A minibinder for a molybdopterin synthase sulfur carrier

Our target is the sulfur carrier subunit of molybdopterin synthase from Candidatus Schekmanbacteria. The site spans several strands, the edge of a helix and the neighboring loops.

Here is the target sequence: MKVKIKFFAALREGIGKSEIEINIPSGSRLNGLIERLEKEYKAIAEFKTSIAYSINMEYVRGDEVLKEGDEIALIPPVSGGCPMMSL

And here is the starting design, a helical minibinder of 91 residues: MSSREALIVIFFELFHEAIRDARRSDDPAEQREYVRNALEVLEALVDLLDDDNRDVVERAVRRLASRIERVVGGDPEIRRELERARARLAQ

A model of the two together, with the target as the first chain:
Amino acid sequence: MKVKIKFFAALREGIGKSEIEINIPSGSRLNGLIERLEKEYKAIAEFKTSIAYSINMEYVRGDEVLKEGDEIALIPPVSGGCPMMSL
Amino acid sequence: MSSREALIVIFFELFHEAIRDARRSDDPAEQREYVRNALEVLEALVDLLDDDNRDVVERAVRRLASRIERVVGGDPEIRRELERARARLAQ
């Protein structure tokens, strides 16, 4: 089945693309997709547990079964330790 | 807080980071990259638009688009993307 992956901010920068389409086995779960992406993209592996996910513009907190045509967004953490951010 | 509201908050935070990074950059190529990040977030905010949040999202997108224009100025590709985003709000 085919799904679309969207990358934001530091992930977009590190991967060099804002989105990709990939084929995965039918009945695949979000966590399985994430493990695959971590192996393919160093930028994803570097942020690992800090990435927030959405499926079809719905924030996801757990593991979900993916469906044909799903859009998965990978949203990296904001670098909140920078003092200049408050300006 | 709903799932959509949580994403809106997250995307606002990403937008502010992208604009901050663009303002700090001395390199036009880096600055353009950070503006791209802000544009992608703006499009995501438009995608979150629904009947319950239309007024909030429309005001946010217009204000954030103005912030991008101040950073980049006259880049015609960026202007075109901002116009597309504004047109999607009118749907």
């Amino acid at each position: 089945m085919k799904v679309k992956i969207k990358f934001f901010a530091a992930l977009r920068e590190g991967i060099g693309k804002s989105e990709i389409e990939i084929n995965i086995p039918s009945g695949s779960r979000l966590n399985g997709l994430i493990e695959r992406l971590e192996k393919e993209y160093k930028a994803i592996a570097e942020f690992k547990t800090s990435i927030a996910y959405s499926i079809n513009m719905e924030y996801v907190r757990g593991d979900e079964v993916l469906k044909e045509g799903d859009e998965i967004a990978l949203i990296p953490p904001v670098s909140g330790g920078c003092p200049m951010m408050s300006l | 807080m709903s799932s959509r509201e949580a994403l809106i908050v997250i995307f606002f935070e990403l937008f502010h980071e992208a604009i901050r990074d663009a303002r700090r950059s001395d390199d036009p190529a880096e600055q353009r990259e950070y503006v791209r990040n802000a544009l992608e977030v703006l499009e995501a905010l438009v995608d979150l638009l629904d009947d319950d949040n239309r007024d909030v999202v429309e005001r946010a997108v217009r204000r954030l688009a103005s912030r991008i224009e101040r950073v980049v100025g006259g880049d015609p590709e960026i202007r075109r993307e901002l116009e597309r985003a504004r047109a999607r709000l009118a749907q």

All the structures and binding outcomes we will discuss are computed, and none is measured.

At the start, the binder's first helix lays L7, I10, F11 and L14 across a surface that includes target F8, M57, Y59 and I75. Its second helix also covers target F8 and brings polar side chains to target R12 and E13. Each variant makes one or more swaps in the best binder so far, which we call the template.

1. With S3P+Y34Q, predicted binding goes up. In the first helix, binder S3 hydrogen-bonds to target E58 and the backbone of target Y59, whereas proline rests against E58 and bonds to Y59 backbone to backbone. In the second helix, glutamine turns tyrosine's glancing contact with target E13 into a hydrogen bond. Binder M1, A6 and I10 also gain packing against target L87, Y59 and I75, respectively. Either swap could be responsible, and both enter the template.

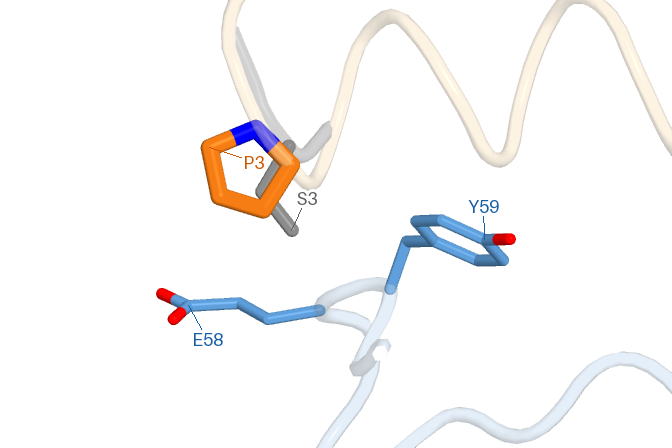
S3P beside target E58 and Y59, with the old side chain in gray, the new one in orange and target residues in blue. Only one of the repeated predictions is pictured each time, with dashes for its possible hydrogen bonds; the text follows the consensus of the predictions, so the two can differ.

2. For L7N+L14F, predicted affinity is far down. In the template, binder L7 lies against target S54 and M57, and binder L14 against target F8, A9, I75 and V78. The variant cannot be placed reliably on the target. A polar amide at 7 may spoil the packing, or a ring at 14 may crowd it, so we keep both leucines.

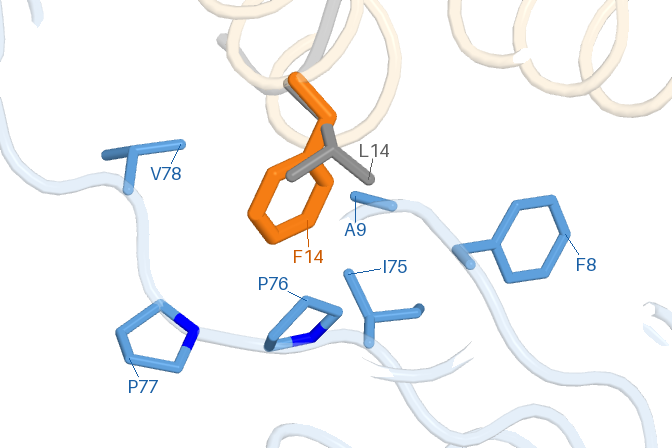
L14F laid onto the template's pose, among target F8, A9, I75 and V78.

3. E13Q+A44G is predicted to be unfavorable for binding. Binder E13 leans on target V78, while glutamine only grazes target V78 and P83. Glycine at 44 removes the methyl group that meets target F8 and may loosen the second helix. Binder L14 also loses target F8 and A9, although binder E17 gains packing with target S79. Thinner cover over F8 is a plausible cause, and the template stays.

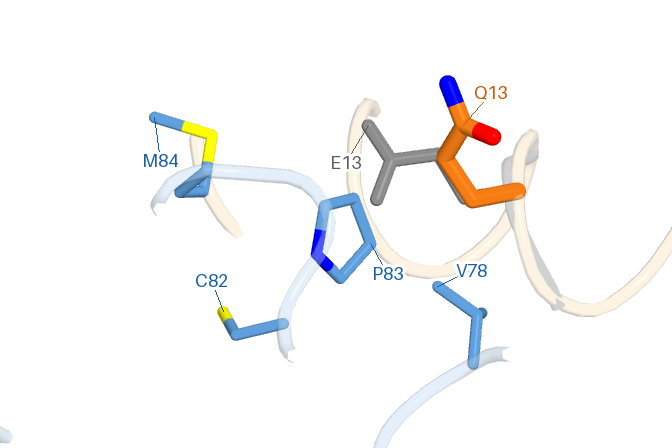
Binder E13Q near target V78, C82, P83 and M84.

4. What happens to modelled binding with L14N is that it goes down. Asparagine keeps target V78 but gives up leucine's contacts with target F8, A9 and I75. Binder E40 gains bonds to target A9 and R12, while binder M1, I10 and E17 lose contacts. In this pose, leucine's nonpolar bulk seems to matter, and we leave it in place.

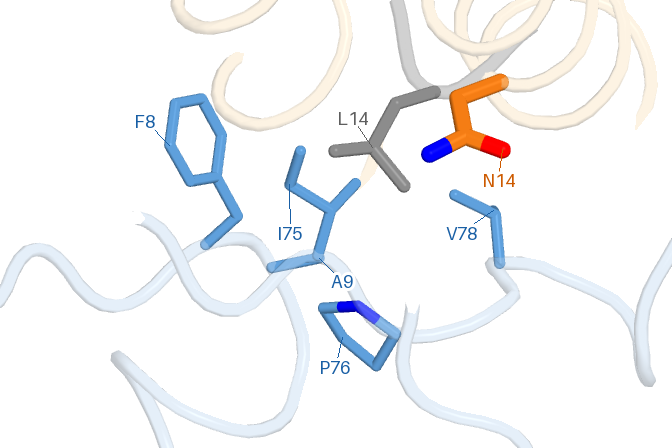
L14N with target F8, A9, I75, P76 and V78.

5. For A18Y, predicted affinity is about flat. Alanine at this first-helix position makes no lasting contact, and tyrosine reaches target A9. Binder E40 gains bonds to target A9 and R12, but binder L14 loses target F8 and A9, and binder I10 loses target I75. The gains and losses may cancel, and the swap is not kept.

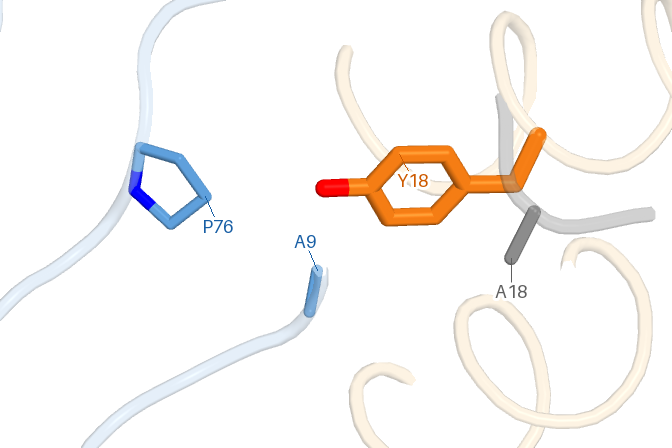
A18Y next to target A9 and P76.

6. E17G+A18Y+D21N+E33R is favorable for predicted binding. Glycine gives up binder E17's hydrogen bonds to target S79, tyrosine settles against target V78, and binder N21 just brushes that valine. In the second helix, position 33 trades a salt bridge with target R12 for one with target E13, as suits its reversed charge. The pose shifts: binder E40 now pairs with target R12 and bonds to the backbone of target A9, while binder L14 leaves target F8 and A9. We cannot credit any single swap, and all four join the template.

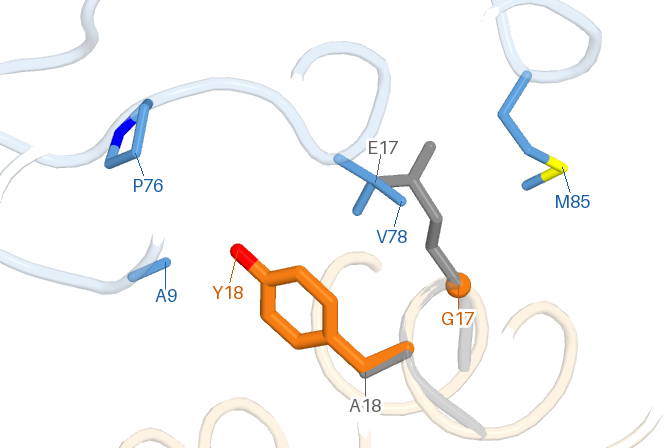
E17G+A18Y, with the old binder laid onto the new pose, near target A9, P76, V78 and M85.

7. With R36E, computed binding more or less stays put. Binder R36, in the second helix, sits close to the like charge of target R12. Glutamate removes that potential repulsion but forms no stable contact of its own. Apparently the repulsion costs little, and the template keeps its arginine.

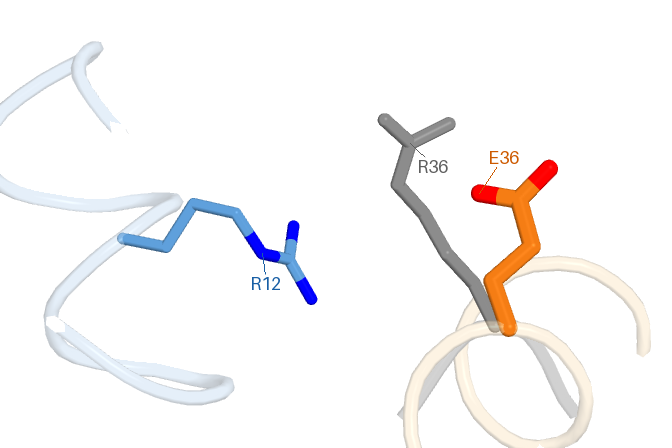
R36E alongside target R12.

8. For Y18R, expected affinity drops sharply. The template's tyrosine lies against target V78, and with arginine no dependable bound arrangement emerges. Since this swap comes alone, we can pin the loss on position 18. A flexible, charged side chain probably suits this nonpolar spot much less than a ring does, so tyrosine stays.

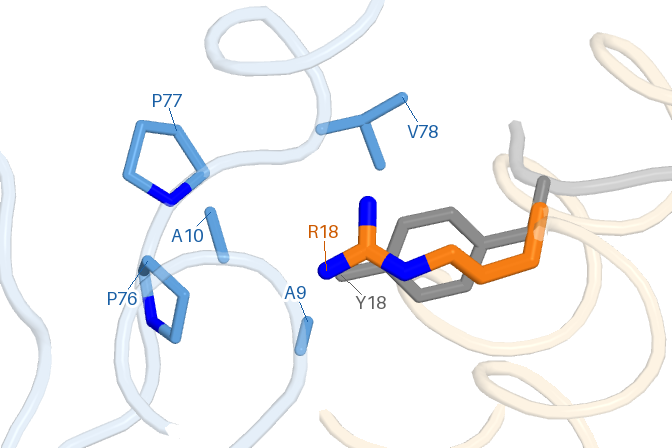
Y18R laid onto the template's pose, with target A9, A10, P76, P77 and V78.

9. L7K+E40Q is predicted to be very unfavorable for binding. Lysine puts a charge where binder L7 meets target S54 and M57. Glutamine takes the charge from binder E40, which touches target F8, bonds to the backbone of target A9 and pairs with target R12. Either change could hurt, but the variant's placement is too uncertain to tell us more. Neither is kept.

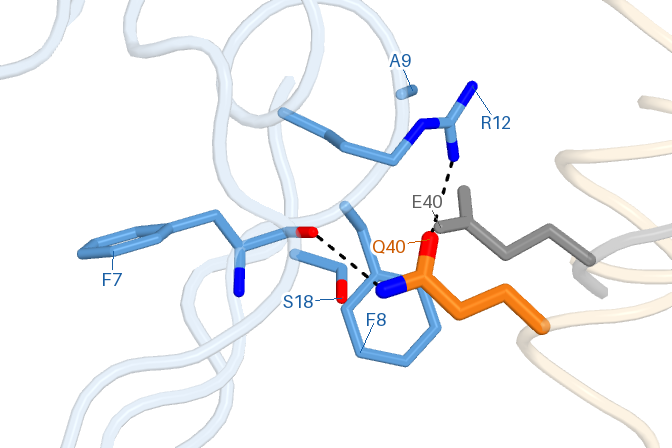
E40Q among target F7, F8, A9, R12 and S18.

10. What happens to predicted binding with L14N+I19M is that it goes up. By now binder L14 touches only target P77 and V78, and asparagine retains V78. Binder position 19 has no steady contact before or after, while binder V41 gains packing with target F8. Why does this differ from variant 4? Perhaps the shifted pose leaves less leucine packing to lose, or perhaps methionine helps indirectly. Both swaps go into the template.

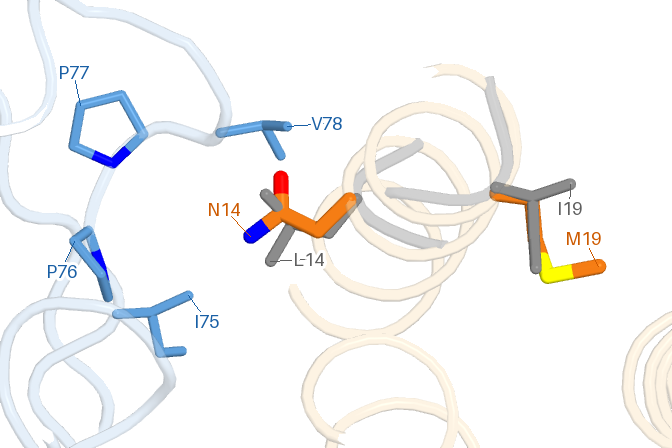
L14N+I19M with target I75, P76, P77 and V78.

11. For A6G+N37S, modelled affinity is down. Binder A6 rests on target Y59, which glycine hardly reaches. Serine at 37 still touches target A9 but loses asparagine's hydrogen bond to target R12, presumably because it is shorter. New packing between binder E40 and target R12 does not appear to compensate, and the template is unchanged.

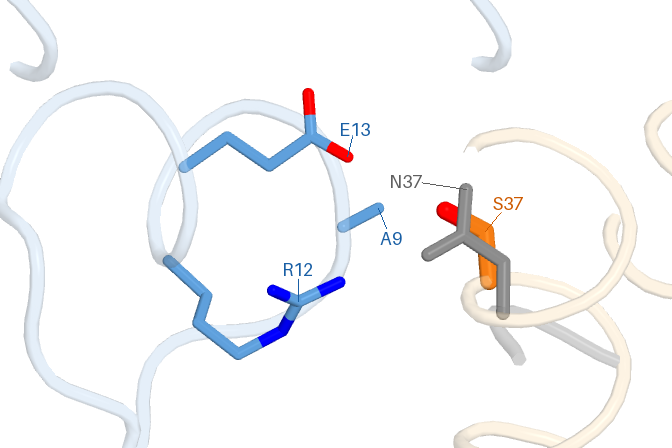
N37S beside target A9, R12 and E13.

12. F11M is roughly neutral for predicted binding. Methionine meets target F8 and I75 just as phenylalanine does. This suggests that the position can be served by a sizable hydrophobic side chain without an aromatic ring. We carry on with phenylalanine.

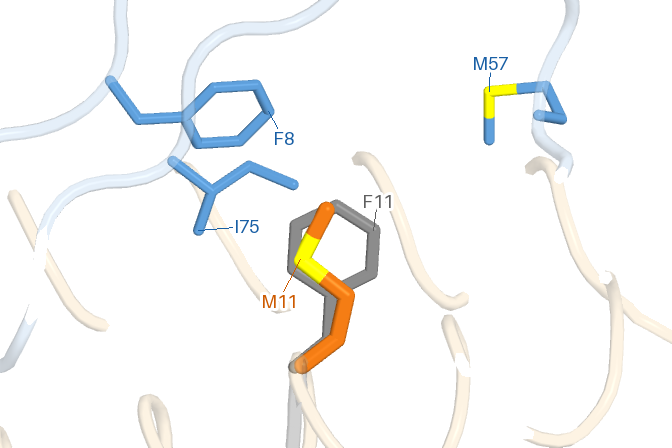
F11M near target F8, M57 and I75.

13. With N21V+E40Y, computed binding goes down a long way. Valine loses only binder N21's faint contact with target V78. Tyrosine at 40 lies against target R12 but forfeits the salt bridge, the bond to target A9's backbone and the contact with target F8. Binder N37 also loses its bond to target R12. That broken polar network is the likelier cause, though the swaps are not separated. We keep neither.

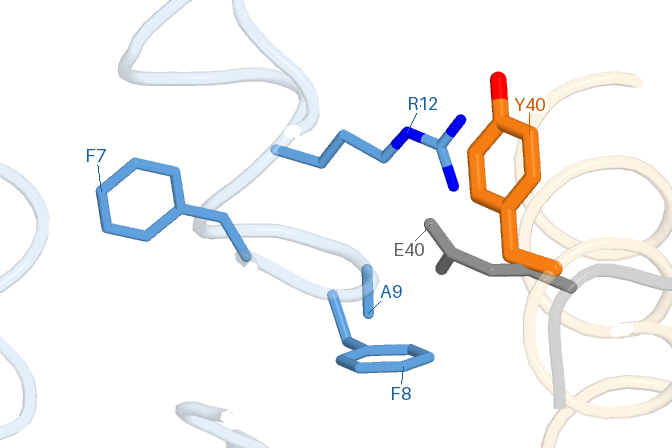
E40Y with target F7, F8, A9 and R12.

14. For L7Y+G17A+E40I+A44G, predicted affinity is far lower. There is no trustworthy pose, so we can reason only from the template. Tyrosine adds bulk beside target S54 and M57, and alanine adds a methyl near target V78. Isoleucine cannot pair with target R12, and glycine withdraws a methyl from target F8. Several of these could contribute, and the template stands.

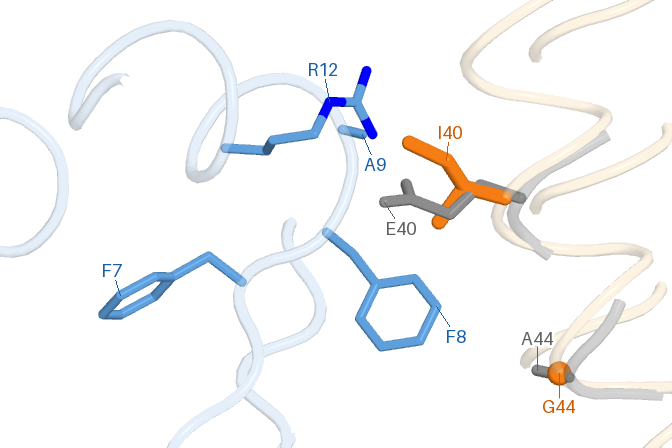
E40I+A44G laid onto the template's pose, by target F7, F8, A9 and R12.

15. L7R+F11E+Y18W+E40L is strongly unfavorable for modelled binding. Charges replace the hydrophobic side chains facing target M57, F8 and I75, while a hydrophobic side chain replaces the charge facing target R12. Tryptophan also enlarges the ring beside target A9 and V78. The chemistry looks mismatched, but no reliable complex is available to confirm it, and we set the variant aside.

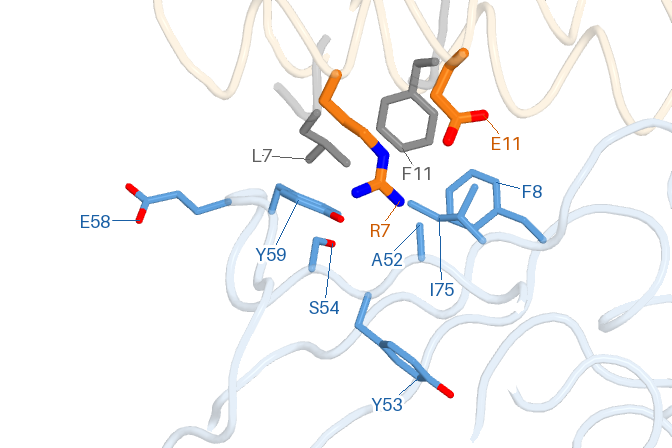
L7R+F11E laid onto the template's pose, near target F8, S54, E58, Y59 and I75.

16. With F11P+N14S+Y18H+E40N, predicted binding falls steeply. Proline within the first helix may distort it where it meets target F8 and I75. Serine and histidine shrink the side chains facing target V78, and asparagine cannot make the salt bridge to target R12. These remain inferences, because the variant finds no convincing position on the target. None of the swaps is retained.

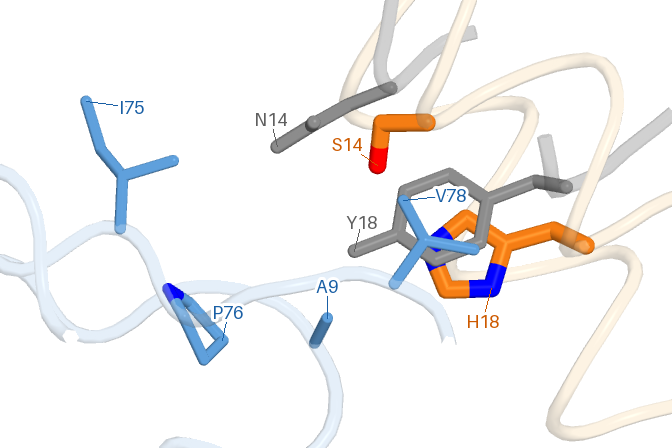
N14S+Y18H laid onto the template's pose, with target A9, I75, P76 and V78.

17. For E81R, predicted affinity is up. This position lies in the binder's fourth helix, where neither side chain makes sustained contact with the target. Elsewhere, binder V41 loses its packing with target F8. The contacts do not explain the gain, though an effect on overall charge or on the binder's own fold is possible. The swap is kept.

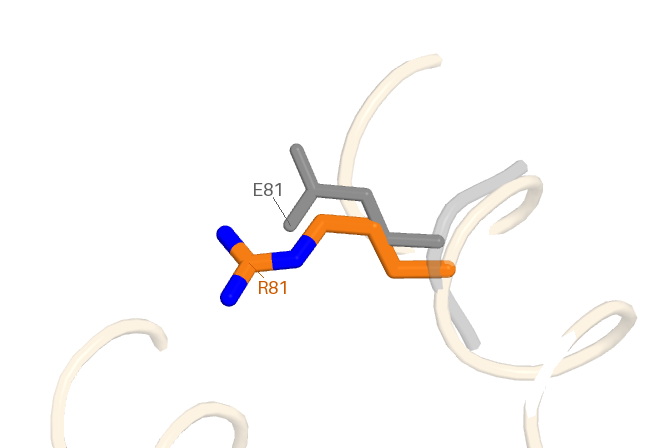
E81R, with no target residue close enough to be drawn.

Variant 17 is our best design overall, carrying S3P+L14N+E17G+A18Y+I19M+D21N+E33R+Y34Q+E81R. It is predicted to bind far better than the starting design, and its interface is modelled with confidence.

Its sequence is: MSPREALIVIFFENFHGYMRNARRSDDPAEQRRQVRNALEVLEALVDLLDDDNRDVVERAVRRLASRIERVVGGDPEIRRRLERARARLAQ

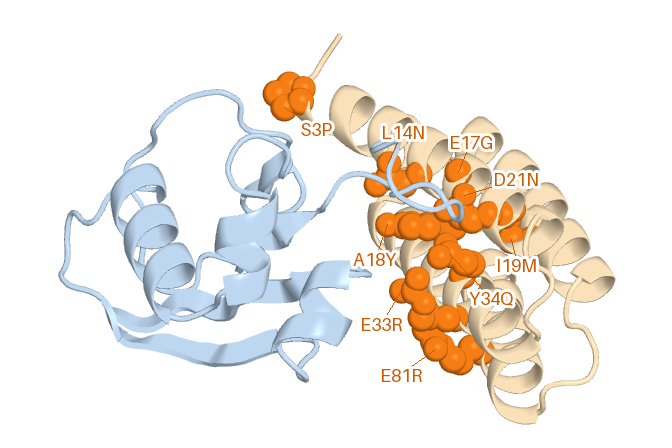
The whole final complex, with the target in pale blue, the binder in pale orange and side chains that differ from the start as orange spheres.

So what does this target want from a binder? Along the first helix, the predictions favor a largely nonpolar face. Binder P3, A6 and I10 gather around target Y59, and binder L7 meets target S54 and M57. Phenylalanine or methionine at 11 covers target F8 and I75, and tyrosine at 18 covers target A9 and V78. Binder N21 ends this face with hydrogen bonds to the backbone of target S79 and G81. Position 14 depends on context: leucine is preferred in the early pose, while asparagine does well alongside M19 in the later one.

Along the second helix, the predictions favor complementary charges, with binder R33 opposite target E13 and binder E40 opposite target R12. Binder N37 adds a hydrogen bond to that same arginine, while binder A44 and L48 supply nonpolar contact with target F8 and M57, respectively.

The predictions argue against arginine at 18 and, less directly, against glycine at 6 or 44, serine at 37, and a charge or proline at 11. Every variant that replaces binder L7 or E40 is predicted to bind far worse. Those swaps always come with others, but the cautious choice is to keep leucine at 7 and glutamate at 40.